A surface that mixes charged, polar and greasy side chains poses a problem of recognition: a partner must cover the hydrocarbon while compensating each polar group it strips of water. Here that surface belonged to an OmpR/PhoB-type domain-containing protein from Actinomycetota, and the partner was an antibody Fv, numbered sequentially along each chain.

Target sequence: MIVGEHKKMSSTTSGLSPQEHAVYSVLETHKGRVVSRYNLVREAQLTELSDRRCDALISAIRGHLGSDRIVTVRRRGWMLTD

Starting Fv: VH: EVQLVQSGPELKKPGASVKVSCKASGYTFTEYLLNWVRQAPGQGLEWMGWIIVILGEPTYADDFKGRFVFSLDTSVSTAYLQISSLKAEDTAVYYCERGLKFDNWGQGTLVTVSS VL: DIQVTQSPSSLSASVGDRVTITCITSTDVGKKLNWYQQKPGKVPKLLISGATTLQPGVPSRFSGSGSGTDFTLTISSLQPEDVATYYCLQLRGKQLTFGQGTKVEIK

All structures and binding outcomes were computed from predicted interfaces, not measured. The starting Fv had no reliable pose, and each variant was compared with the baseline, the best design up to that point.

## Heavy 100 and light 30

With methionine in place of heavy Leu100 and aspartate in place of light Gly30, predicted affinity rose. A credible pose emerged, with Met100 against target Lys31 and Asp30 grazing target Ser10. Flexible methionine may suit the hydrocarbon stem of a lysine, though neither mutation was tested alone. Both were kept.

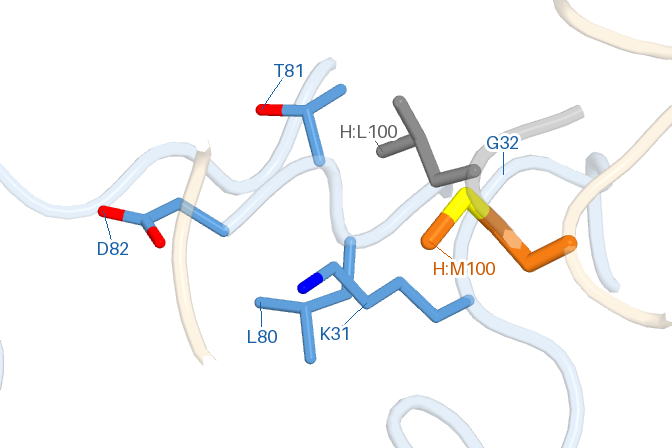
Heavy Leu100 to methionine near target Lys31, Gly32 and Thr81, with the old side chain gray, the new orange and the target blue. Here and below, any dashes link polar atoms that lie close in one sampled model; the discussion ignores those that don't recur across predictions.

## Heavy 52 and 54

Swapped into the baseline, serine in place of heavy Ile52 and tyrosine in place of heavy Ile54 severely impaired modelled binding. The isoleucines had rested on target Thr81 and Val73, respectively, and the variant had no dependable pose. Lost nonpolar contact at 52 or a poorly accommodated ring at 54 could have been responsible.

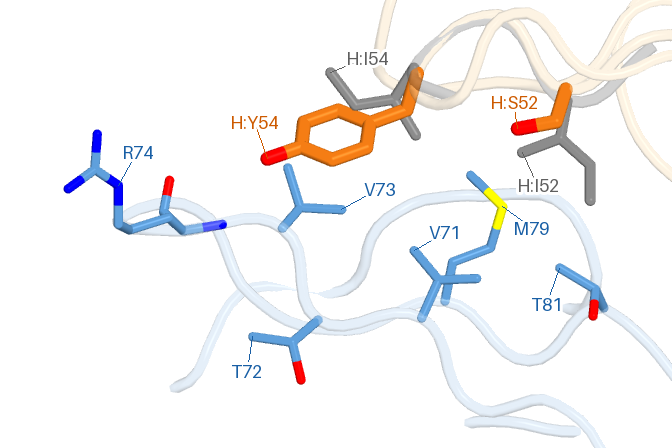
Heavy Ser52 and Tyr54 laid onto the earlier pose, near target Val71, Val73, Met79 and Thr81.

## Light 93 and 94

The model suggested that asparagine in place of light Gly93 and serine in place of light Lys94 left recognition about the same. Lys94 had leaned on target Asp82, which both new residues merely brushed. That contact seemed to matter little at this stage, and the baseline stayed.

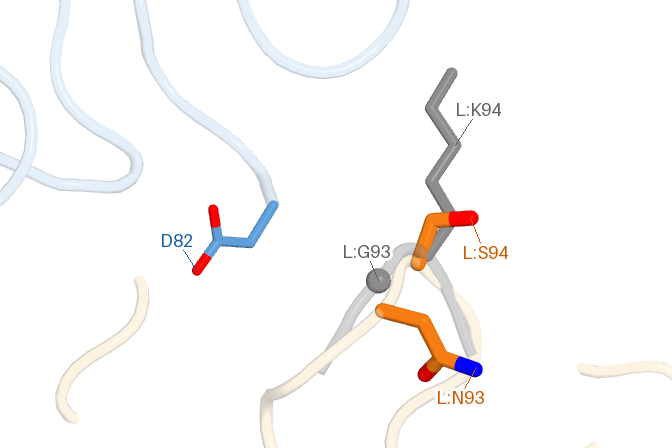
Light Asn93 and Ser94 near target Asp82, with the old binder laid onto the new pose.

## Heavy 54 and light 94

Relative to the baseline, leucine in place of heavy Ile54 and glutamine in place of light Lys94 kept predicted affinity roughly level. Leucine covered target Val73 as its isomer had. Glutamine traded contact with target Asp82 for hydrogen bonds to Arg69 and Thr81, perhaps only replacing bonds to water. Neither was adopted.

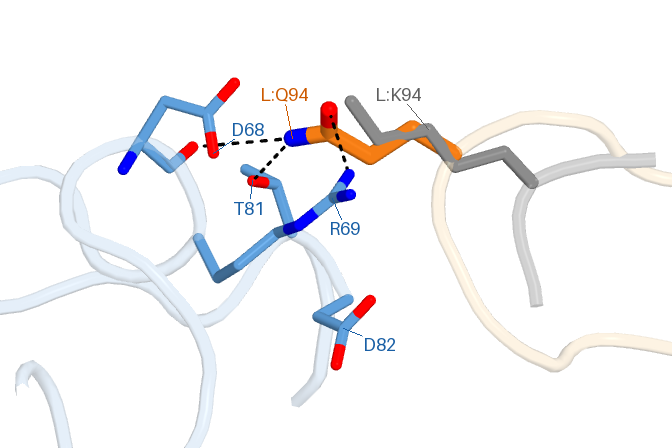
Light Lys94 to glutamine among target Asp68, Arg69, Thr81 and Asp82.

## Heavy 54

Next came tryptophan in place of heavy Ile54, which badly hurt computed binding. Isoleucine had lain against target Val73, whereas the variant could not be placed reliably. This baseline apparently could not accommodate so large a ring, and isoleucine remained.

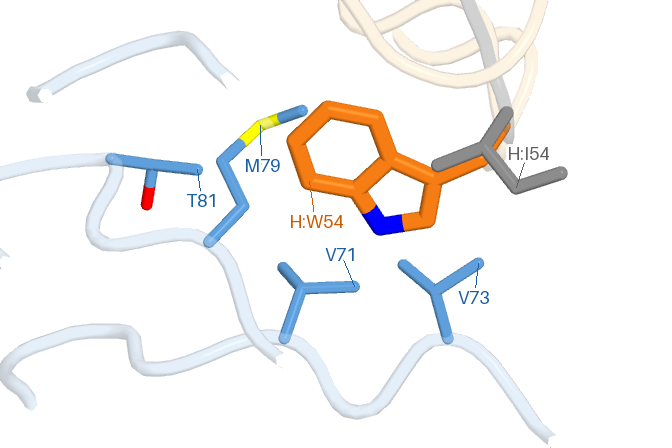
Heavy Trp54 laid onto the earlier pose, near target Val71, Val73, Met79 and Thr81.

## Heavy 30 and light 93

After tryptophan in place of heavy Thr30 and asparagine in place of light Gly93 were introduced, predicted affinity was far higher. Threonine's hydrogen bond to target Arg76 gave way to packing against Val34 and Arg76, a pair well suited to a broad indole ring. Asn93 still only skimmed target Asp82, so tryptophan was the likelier contributor, though it was not isolated.

Elsewhere, heavy Met100 reached target Gly32, light Lys32 hydrogen-bonded to target Tyr24 while nearing the like charge of Lys31, and heavy Ile52 left target Thr81. Both mutations were carried forward.

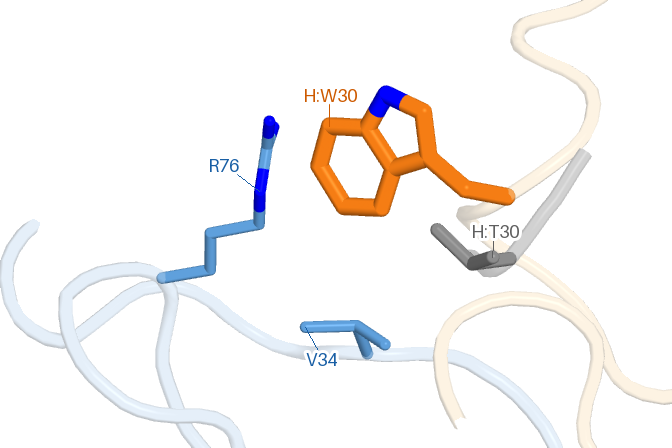
Heavy Thr30 to tryptophan beside target Val34 and Arg76.

## Heavy 32 and light 92

Placed in this baseline, arginine in place of heavy Tyr32 and histidine in place of light Arg92 sharply weakened modelled binding, leaving no trustworthy pose. Tyrosine had both packed against and hydrogen-bonded to target Arg33, which another arginine would probably repel. Any benefit from removing Arg92's charge near target Arg69 was hidden. The pair was discarded.

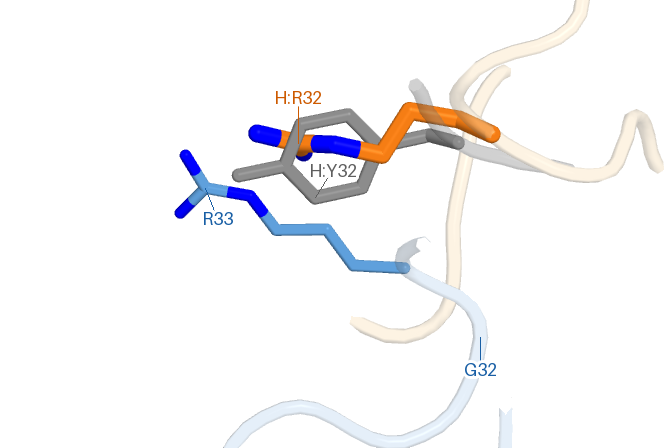
Heavy Tyr32 to arginine beside target Gly32 and Arg33.

## Heavy 100 and light 32

The model indicated that tyrosine in place of heavy Met100, together with tyrosine in place of light Lys32, greatly hindered recognition. No convincing pose remained. Methionine had fitted against target Lys31 and Gly32, while lysine had a hydrogen bond to target Tyr24 and a salt bridge to Glu28. Lost flexibility or lost charge could explain the result.

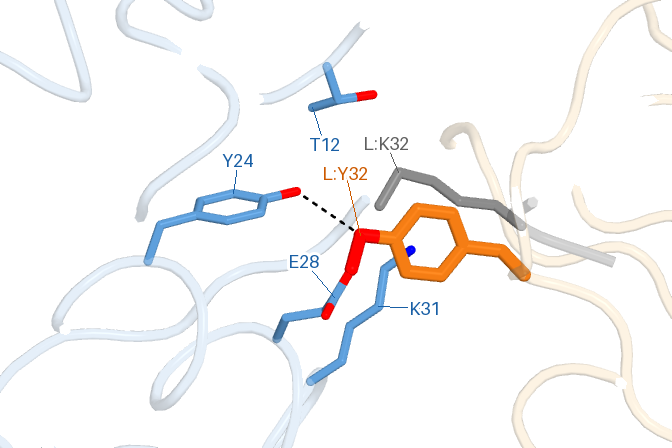
Light Lys32 to tyrosine near target Thr12, Tyr24, Glu28 and Lys31.

## Light 30

Against the same baseline, serine in place of light Asp30 lowered predicted affinity. Aspartate had by then formed hydrogen bonds to target Ser10 and Thr12, whereas serine made no lasting contact. This lone mutation suggested that the longer carboxylate was needed to engage both residues, and Asp30 stayed.

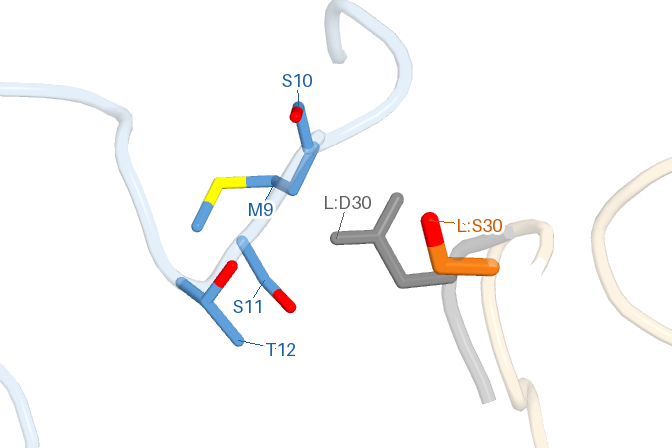
Light Asp30 to serine beside target Met9, Ser10, Ser11 and Thr12.

## Heavy 33 and light 28

Another variant carried valine in place of heavy Leu33 and serine in place of light Asp28, and computed binding suffered. Valine preserved the backbone hydrogen bond to target Gly32 and added contact with Met79, while serine lost a glancing touch on target Ser11.

The cost may have lain elsewhere: heavy Met100 left target Gly32, and light Asp30 and Lys32 lost their bonds to target Ser10 and Tyr24, respectively. Neither mutation was kept.

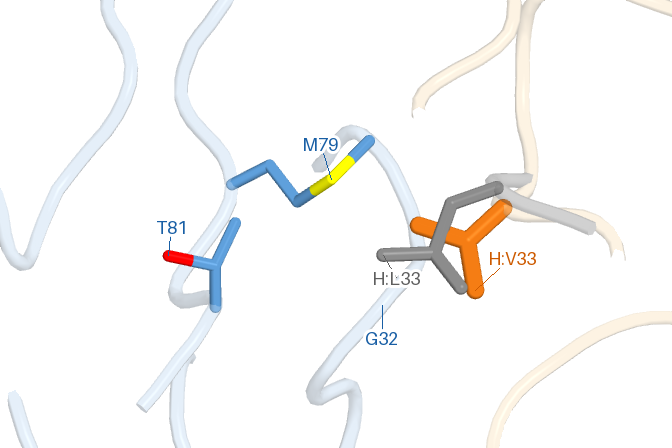
Heavy Leu33 to valine near target Gly32, Met79 and Thr81.

## Light 91 and 95

With glutamine in place of light Leu91 and lysine in place of light Gln95, predicted affinity was higher. Leucine had bonded to target Lys31 through its backbone, whereas glutamine engaged it with a side chain, an amide suited to an ammonium group. Position 95 made no steady contact in either form.

Light Asn93 now bonded to target Arg69 and Asp82, heavy Met100 reached target Thr81, and two like-charge encounters disappeared, although light Lys94 left target Asp82. The gain may have reflected this wider resettling. Both mutations joined the baseline.

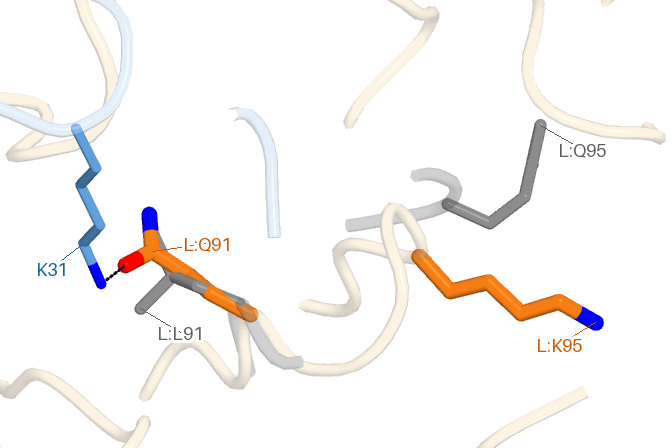
Light Leu91 to glutamine and Gln95 to lysine, with target Lys31.

## Heavy 52 and light 32

Swapped in together, valine in place of heavy Ile52 and arginine in place of light Lys32 strongly impaired modelled binding. Valine retained isoleucine's contact with target Met79. Lysine had only lightly touched the target in this baseline; arginine bonded to target Tyr24 and Glu28 but brought its charge near Lys31 and Arg69.

Light Gln91 and Asn93 lost their bonds to those two basic residues, and heavy Met100 left target Thr81. Repulsion plausibly outweighed the salt bridge, and the baseline stood.

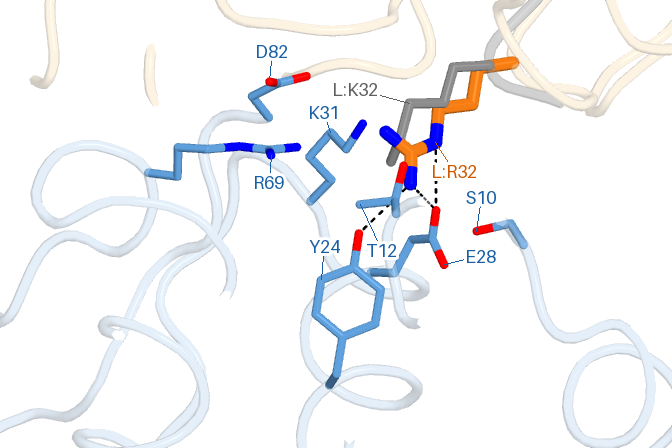
Light Lys32 to arginine among target Tyr24, Glu28, Lys31 and Arg69.

## Light 28 and 30

The model suggested that phenylalanine in place of light Asp28 and isoleucine in place of light Asp30 hindered recognition. Phenylalanine found no stable partner. Isoleucine touched target Thr12 but could not reproduce aspartate's hydrogen bonds to it and Ser10, a likely cost. Both aspartates remained.

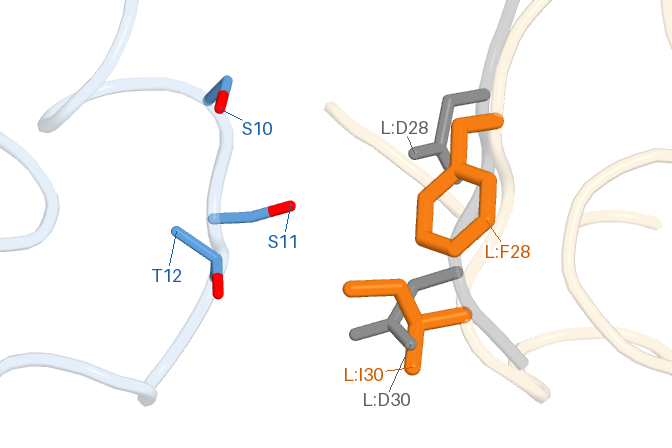
Light Asp28 to phenylalanine and Asp30 to isoleucine beside target Ser10, Ser11 and Thr12.

## Heavy 54 again

On the current baseline, tryptophan in place of heavy Ile54 raised predicted affinity. The indole kept the contact with target Val73, extended to Arg76 and hydrogen-bonded to the backbone of Arg74. Heavy Ile52 gained target Val71, while heavy Glu31 lost packing against target Arg33.

The same mutation had earlier abolished the pose. The intervening changes may have anchored the Fv in a way that let the ring fit. Trp54 was retained.

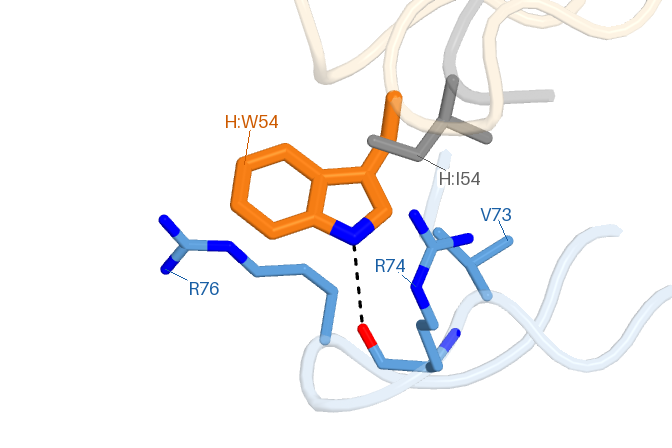
Heavy Ile54 to tryptophan beside target Val73, Arg74 and Arg76.

## Light 94

Leucine in place of light Lys94 hurt computed binding severely. Lysine had lain against target Asp68 and Thr81, whereas leucine hardly reached Asp82. The pose shifted, parting heavy Met100 from target Thr81 and light Lys32 from target Asp82. Since serine and glutamine had been tolerated in an earlier baseline, this acidic neighborhood may have required polarity more than lysine itself.

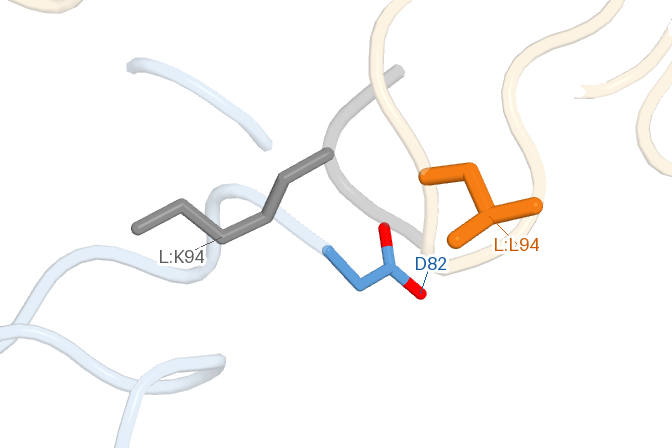
Light Lys94 to leucine near target Asp82, with the old binder laid onto the new pose.

## What the predictions favored

The best design was the baseline that had acquired heavy Trp54, with a confident interface and predicted binding far better than the starting Fv's.

Final Fv: VH: EVQLVQSGPELKKPGASVKVSCKASGYTFWEYLLNWVRQAPGQGLEWMGWIIVWLGEPTYADDFKGRFVFSLDTSVSTAYLQISSLKAEDTAVYYCERGMKFDNWGQGTLVTVSS VL: DIQVTQSPSSLSASVGDRVTITCITSTDVDKKLNWYQQKPGKVPKLLISGATTLQPGVPSRFSGSGSGTDFTLTISSLQPEDVATYYCLQQRNKKLTFGQGTKVEIK

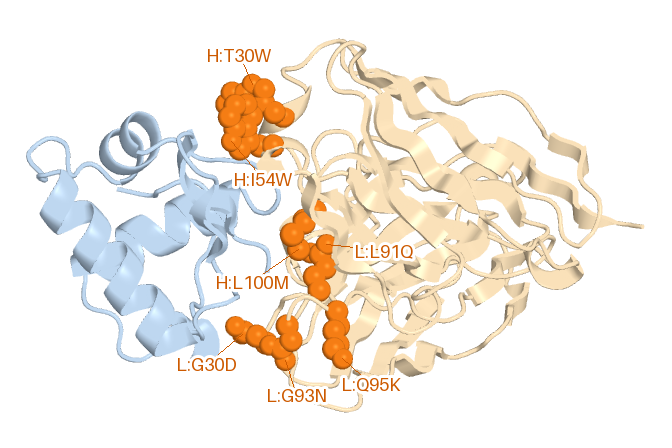
The final complex, target pale blue and binder pale orange, with side chains that differ from the start as orange spheres.

On the heavy chain, the predictions favored broad nonpolar and aromatic surfaces: Trp30 and Trp54 against target Val34, Val73 and Arg76, Ile52 on Val71 and Met79, and flexible Met100 across Lys31, Gly32 and Thr81. Heavy Glu31 and Tyr32 complemented target Arg33, while the backbones of heavy Glu31 and Leu33 bonded to target Val34 and Gly32.

On the light chain, they favored polar partners: Asp30 for target Ser10 and Thr12, Lys32 for Tyr24 and Asp82, the amides Gln91 and Asn93 for Lys31 and Arg69, and a polar residue at 94 near Asp68.

They disfavored serine at light 30, leucine at light 94 and tryptophan at heavy 54 before the surrounding interface was established. With less certainty, because these mutations came in pairs, they also argued against isoleucine at light 30 and against introducing arginine beside the target's positive charges.